# Reworking a Minibinder Against a VWFA Domain-Containing Protein

The target is a VWFA domain-containing protein from Flavihumibacter, and the binder is a 91-residue minibinder.

Target sequence: MPKIFNLIILDESGSMASMKLGTISAFNELIQSIRASLKKNTELEQWLLFYTFNSSGIKERIPLQVVDHPLELDEDSYQPDNMTPLFDAIGHACNKLRYAIEKESEPKVLVTILTDGAENDSREFTLATIANMTAQLEKQGWTFTYMGANQDSFSVAKSLNIKNASNWSFNEEGLKNMMLKENHARMRYYDRAVQKQENKVEPNYFDDDKKETD

Starting design: HADLNAEFDELTPAEQAVVFGLRYALRRRGEEPTNANFERFLERAVEHLGDDEPDVEGVEGEDAEDLIDFLVGLSKREREAARRVYRRLRQ

Structures and binding effects alike were judged in silico, from a model's score of each interface; nothing here was measured.

Round 1. The first substitution was Phe20Tyr, in helix 2 of the binder. It ranked about the same as the starting design, which remained the current lead. Phe20 packed against the target's Tyr99, and Tyr20 did likewise. Both side chains are large and aromatic, so the added hydroxyl probably changed little at this contact.

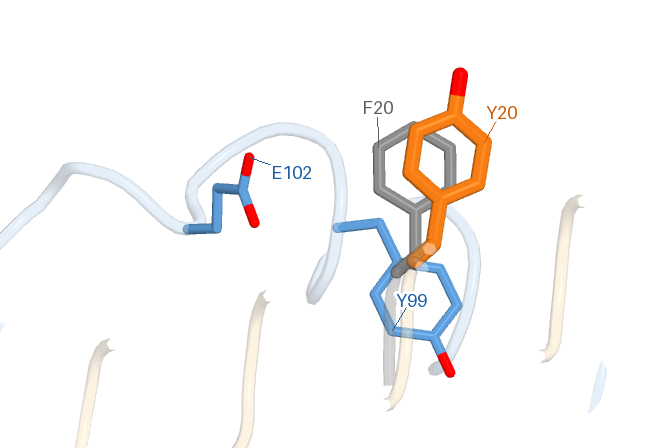
Close-up of Phe20Tyr, with the old side chain in gray, the new one in orange, and the target's Tyr99 and Glu102 in blue. The close-ups each come from a single predicted structure, whose polar contacts are dashed; some don't hold up in repeat predictions, and the text doesn't count them.

Round 2. Val56Ile changed a loop residue ahead of helix 4. It ranked better than the starting design and became the current lead. Val56 had only grazed the target's Asn132, whereas Ile56 packed against it. Nearby, the binder's Glu53 gained packing on the target's Thr126, while Pro54 lost its packing on Thr129. Isoleucine is slightly larger than valine and just as nonpolar, so the likely benefit is a fuller contact at this spot.

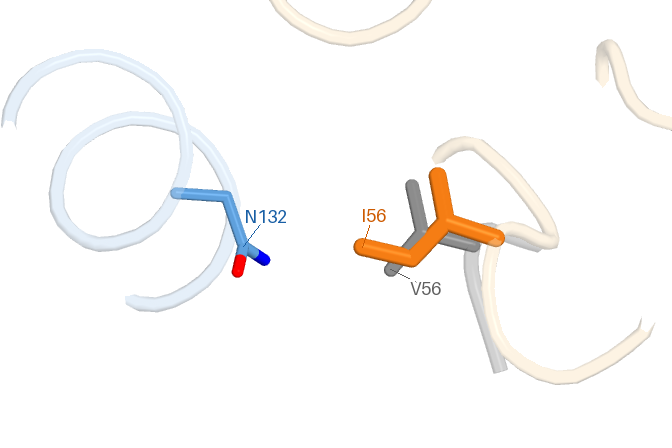
Close-up of Val56Ile beside the target's Asn132.

Round 3. Ser75Asp fell in the short loop joining helices 4 and 5. It ranked far worse, and the current lead was kept. Ser75 had packed against the target's Glu124 and Phe125; with Asp75, the model no longer settled on a reliable placement of the binder, so there are no new contacts to compare. Serine is small, and one possible reading is that this spot has little room for a larger side chain.

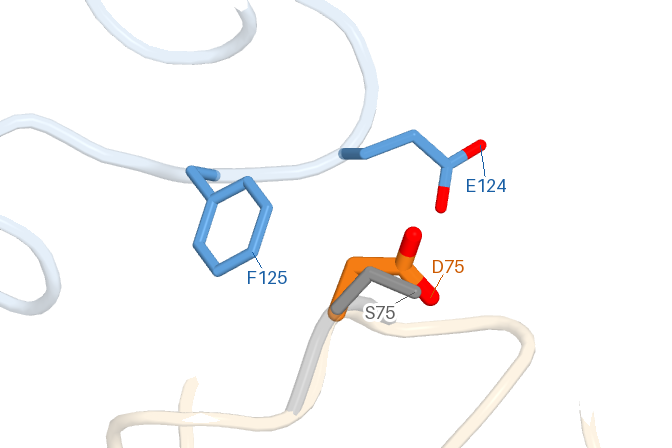
Close-up of Ser75Asp, with the variant laid onto the earlier design's pose, near the target's Glu124 and Phe125.

Round 4. Asp69Ser/Glu78Tyr paired a change in helix 4 with one in helix 5. The pair ranked worse and was not carried forward. Asp69 had made a salt bridge with the target's Arg98, packed on Gln136 and hydrogen-bonded to Gln140. Ser69 kept only hydrogen bonds to Arg98, one of them from its own backbone. Glu78 had hardly met the target's Asn95, and Tyr78 made no lasting contact. Elsewhere, the binder's Arg27 gained a salt bridge with the target's Glu102. Serine's smaller size may explain the lost packing on Gln136, but the two substitutions were not separated.

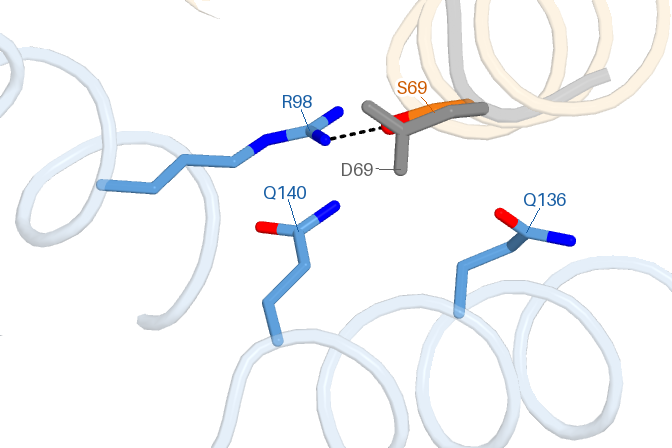
Close-up of Asp69Ser with the target's Arg98, Gln136 and Gln140.

Round 5. Tyr24Asn/Glu65Lys altered helix 2 and helix 4 together. The result ranked far worse, leaving the current lead in place. Tyr24 had packed on the target's Arg98 and Glu102 and hydrogen-bonded to Gln140; Asn24 kept just a faint touch on Arg98. Glu65 had formed a salt bridge with the target's Lys139, but Lys65 only brushed Gln136. A new hydrogen bond from the backbone of the binder's Ala17 to Tyr99 did not make up for this. Lysine has the same charge as Lys139, which plausibly hurt, though the share owed to each substitution is unknown.

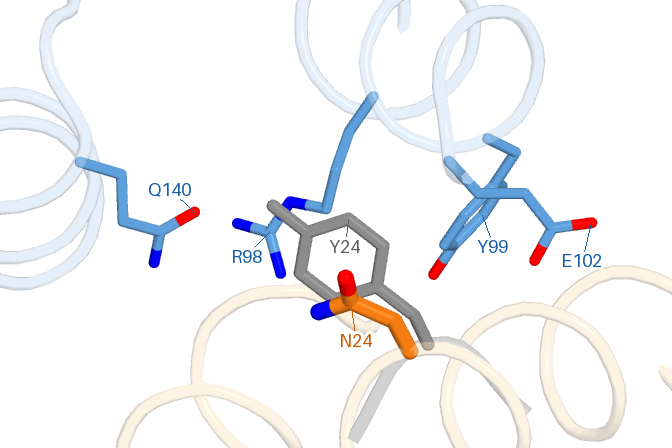
Close-up of Tyr24Asn with the target's Arg98, Tyr99, Glu102 and Gln140.

Round 6. Asp69Glu returned to helix 4, this time alone. It ranked worse, so Asp69 stayed. Glu69 kept both the salt bridge with the target's Arg98 and the hydrogen bond to Gln140, but lost the packing on Gln136. The charge was unchanged, so the longer side chain may simply fit less well beside Gln136.

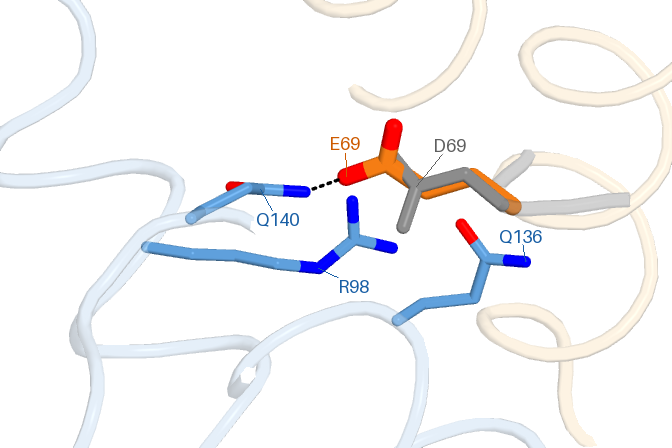
Close-up of Asp69Glu with the target's Arg98, Gln136 and Gln140.

Round 7. Gly21Ala/Glu65Asp combined substitutions in helices 2 and 4. The pair ranked better and became the current lead. Gly21 had barely met the target's Tyr99, while Ala21 packed on it. Asp65 preserved the salt bridge with the target's Lys139 and added a hydrogen bond to Gln136. Alanine's small nonpolar side chain may suit the aromatic Tyr99, but the gain cannot be assigned to either substitution alone.

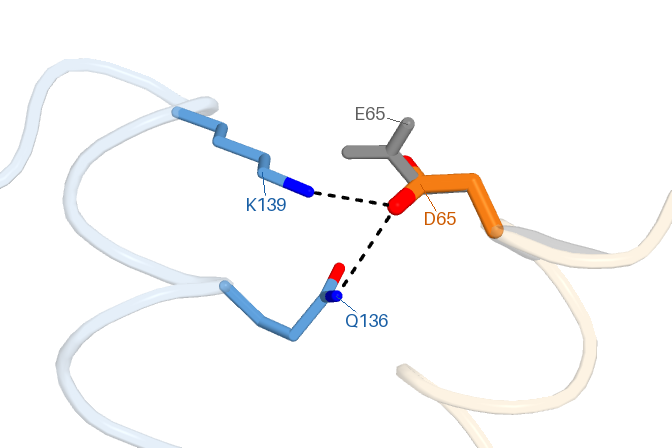
Close-up of Glu65Asp with the target's Gln136 and Lys139.

Round 8. Arg23Ala removed a long, charged side chain from helix 2. It ranked far worse and was dropped. Arg23 had made only slight contact with the target's Glu102, and Ala23 made none that lasted. Losing a positive charge near an acidic residue may have mattered, yet so faint a contact does not account for so large a drop.

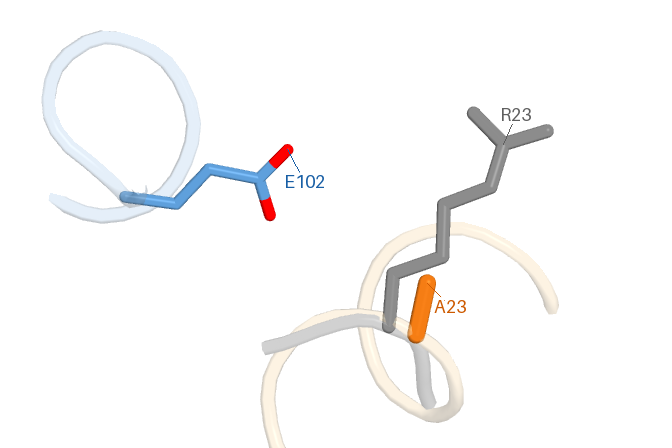
Close-up of Arg23Ala near the target's Glu102.

Round 9. Ile68Gln placed a polar side chain in helix 4. It ranked worse, and Ile68 was retained. Ile68 had packed on the target's Gln136; Gln68 scarcely reached it. The likely cost is the loss of a nonpolar surface that had rested against this residue.

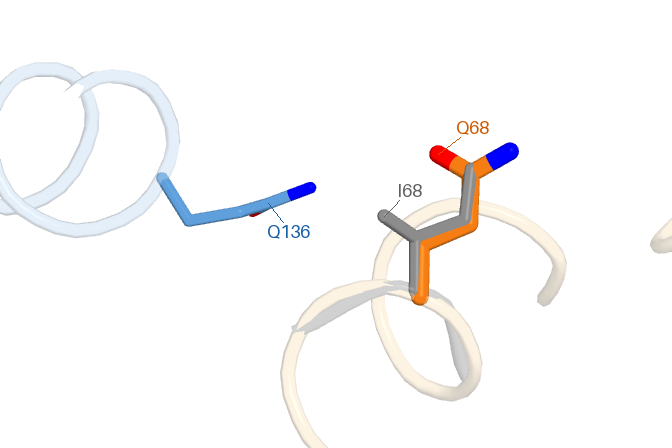
Close-up of Ile68Gln with the target's Gln136.

Round 10. Phe20Arg/Arg23Ala changed two positions in helix 2. Together they ranked better, making this the current lead. The contacts do not explain why. Phe20 lost its packing on the target's Tyr99, and neither Arg20 nor Ala23 made a lasting contact. Ala21 also stopped packing on Tyr99, Tyr24 lost its hydrogen bond to Gln140, and Arg27 lost its packing on Lys103. Ala23 had fared far worse beside Phe20 in round 8, so Arg20 seems to matter when position 23 is alanine. Arg20 beside the original Arg23 was not tried.

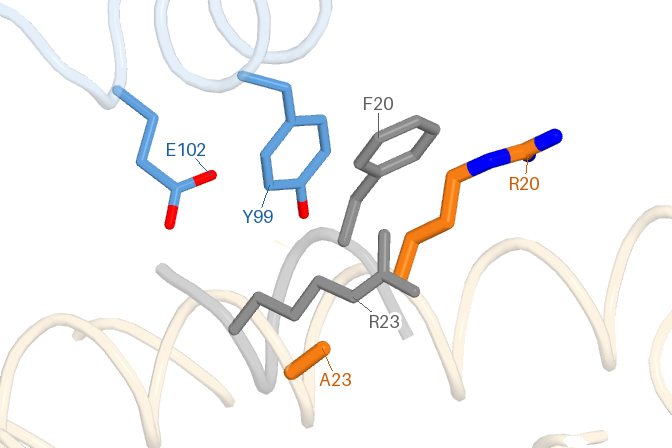
Close-up of Phe20Arg/Arg23Ala with the target's Tyr99 and Glu102.

Round 11. Tyr24Gln/Asp69Leu swapped an aromatic residue in helix 2 and an acidic one in helix 4. The pair ranked about the same, so the current lead did not change. Tyr24 had packed on the target's Arg98, Tyr99 and Glu102. Gln24 still packed on Tyr99 and hydrogen-bonded to Arg98 and Glu102. Asp69 gave up its salt bridge with Arg98 and its hydrogen bond to Gln140, while Leu69 packed on Arg98, Gln136 and Leu137. New polar and nonpolar contacts may have offset those lost, although the pair hides any opposing individual effects.

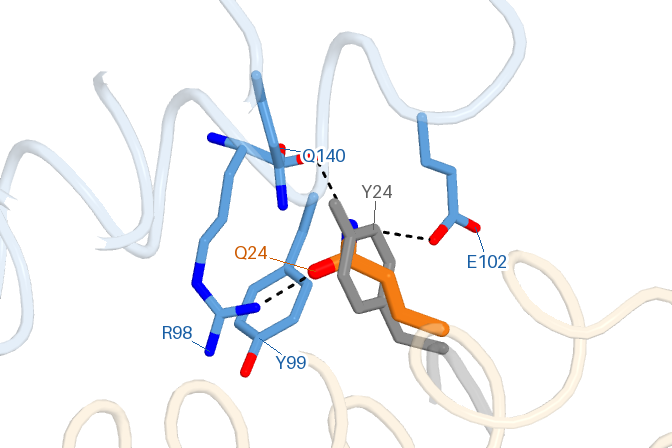
Close-up of Tyr24Gln with the target's Arg98, Tyr99, Glu102 and Gln140.

Round 12. Arg27His/Leu74Trp joined a helix 2 substitution to one in the loop between helices 4 and 5. The outcome ranked far worse, and neither was kept. Arg27 had held a salt bridge with the target's Glu102, which His27 merely grazed. Trp74, like Leu74, made only weak contact, now spread over Glu124, Phe125 and Thr129. The binder's Asp65 also lost its salt bridge with Lys139, and Tyr24 its packing on Arg98. Histidine is usually less positively charged than arginine, a plausible handicap beside Glu102, but tryptophan's bulk could equally be to blame.

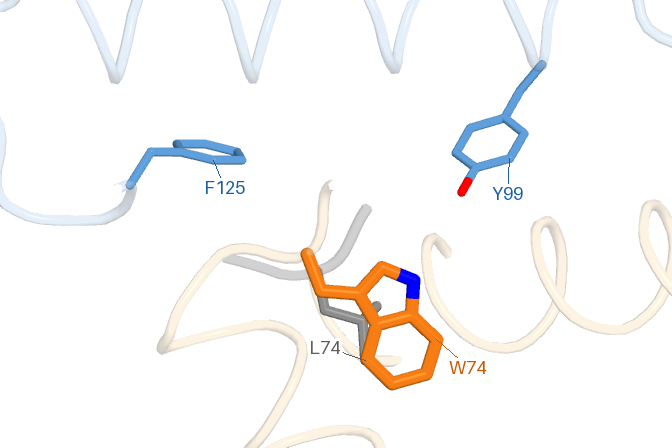
Close-up of Leu74Trp with the target's Tyr99 and Phe125.

Round 13. Glu53Ser shortened a side chain in the loop ahead of helix 4. It ranked about the same, and the current lead stood. Glu53 had touched the target's Thr126, Ala128 and Thr129 only lightly, while Ser53 formed a hydrogen bond to Thr126. Serine is small and polar, so one focused contact may have replaced several weak ones.

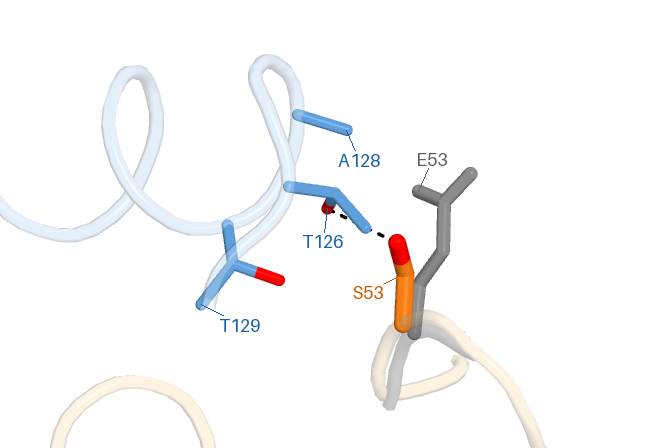
Close-up of Glu53Ser with the target's Thr126, Ala128 and Thr129.

Round 14. Asp52Phe/Asp65Glu changed the same loop and restored the original residue in helix 4. The two ranked about the same as the current lead, which was retained. Phe52, like Asp52, hardly met the target's Thr126. Glu65 kept the salt bridge with Lys139 and added a hydrogen bond to Gln136. Aspartate and glutamate carry the same charge, which probably explains why either can pair with Lys139.

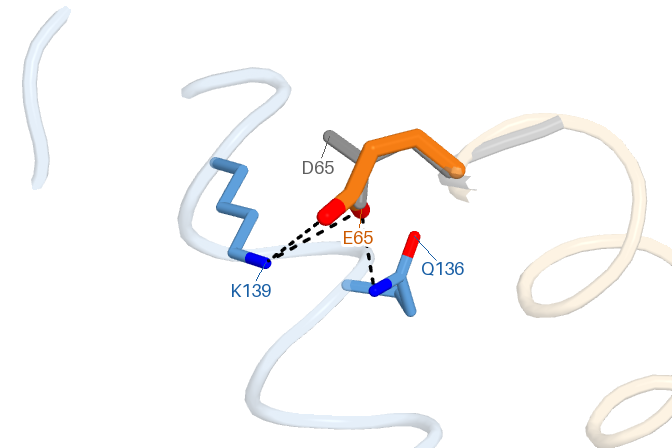
Close-up of Asp65Glu with the target's Gln136 and Lys139.

Round 15. Ser75Leu tested a nonpolar side chain in the loop between helices 4 and 5. It ranked far worse, and Ser75 was kept. As with Asp75, the model found no dependable placement, so the original packing on the target's Glu124 and Phe125 has no counterpart to compare. Leucine is also larger than serine, in keeping with the idea that space is tight here.

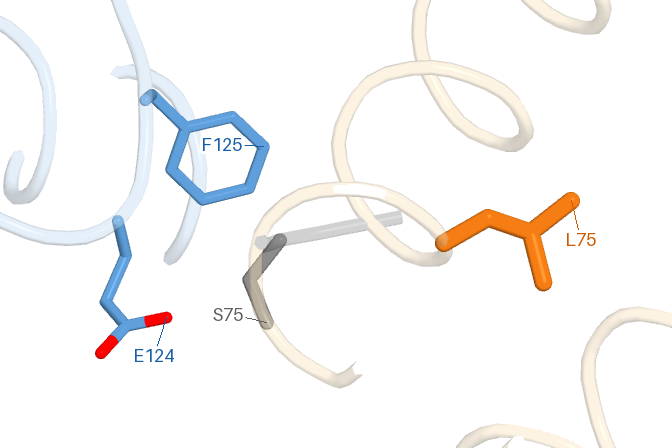
Close-up of Ser75Leu, with the variant laid onto the earlier design's pose, near the target's Glu124 and Phe125.

Round 16. Ala21Arg/Tyr24Arg put two positive charges into helix 2. This ranked far worse and went no further. Arg21 packed on the target's Tyr99 and hydrogen-bonded to Asn95 and Tyr99, and Arg24 still packed on Tyr99 and Glu102. But both new side chains sat close to the target's Arg98, and elsewhere the binder's Asp65 lost its salt bridge with Lys139 and Ile68 its packing on Gln136. Repulsion between like charges is a likely contributor, though the two arginines were not tested apart.

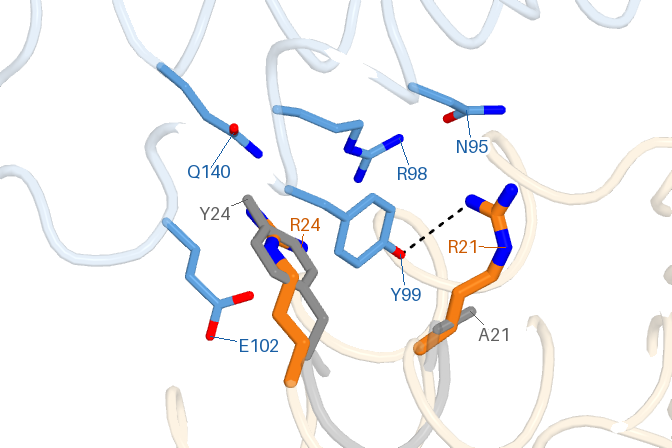
Close-up of Ala21Arg/Tyr24Arg with the target's Asn95, Arg98, Tyr99, Glu102 and Gln140.

Round 17. Asp52Glu lengthened an acidic side chain in the loop ahead of helix 4. It ranked about the same and did not replace the current lead. Both residues touched the target's Thr126 only marginally. With the charge preserved and so little contact at stake, a neutral result is unsurprising.

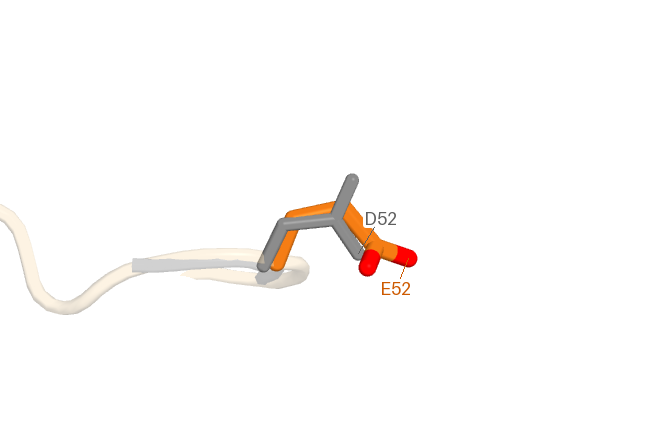
Close-up of Asp52Glu, where no target residue is close enough to be drawn.

The overall best was therefore the design from round 10, carrying Phe20Arg, Gly21Ala, Arg23Ala, Val56Ile and Glu65Asp. It ranked far better than the starting design.

Final design: HADLNAEFDELTPAEQAVVRALAYALRRRGEEPTNANFERFLERAVEHLGDDEPDIEGVEGEDADDLIDFLVGLSKREREAARRVYRRLRQ

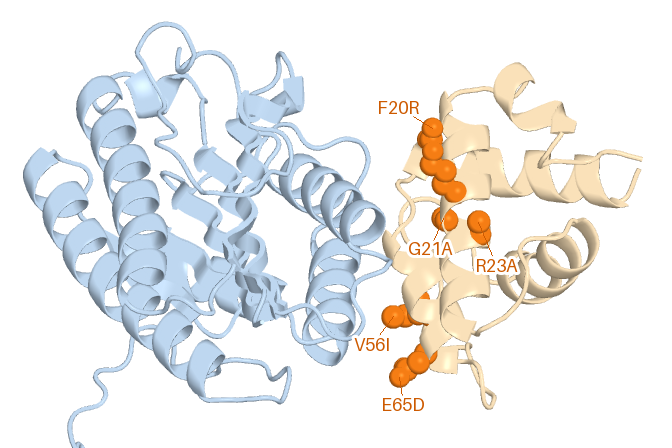
The whole final complex, with the target in pale blue, the binder in pale orange, and the side chains that differ from the start as orange spheres.

What does this target want from a binder? In helix 4, the predictions favor an acid at position 65 to pair with the target's Lys139, with aspartate and glutamate about equally acceptable, and a nonpolar residue at 68 against Gln136. Asp69 did better than glutamate there; leucine held its rank only alongside Tyr24Gln. In the loop ahead of helix 4, isoleucine at 56 is favored over valine for its packing on Asn132, while positions 52 and 53 look tolerant.

Helix 2 should meet Arg98, Tyr99 and Glu102. Tyrosine at 24 serves this well, and glutamine may substitute, but added positive charge near Arg98 is best avoided. Arg27 is worth keeping for Glu102, though its replacement was tested only alongside another change. Alanine at 23 is favored only with arginine at 20, for reasons the contacts do not reveal.

Between helices 4 and 5, serine at 75 should be left alone: both larger replacements fared far worse. Next to it, Lys76 and Arg77 bind Glu124 in the model, partly through their backbones, but neither was ever varied, so their importance remains an expectation.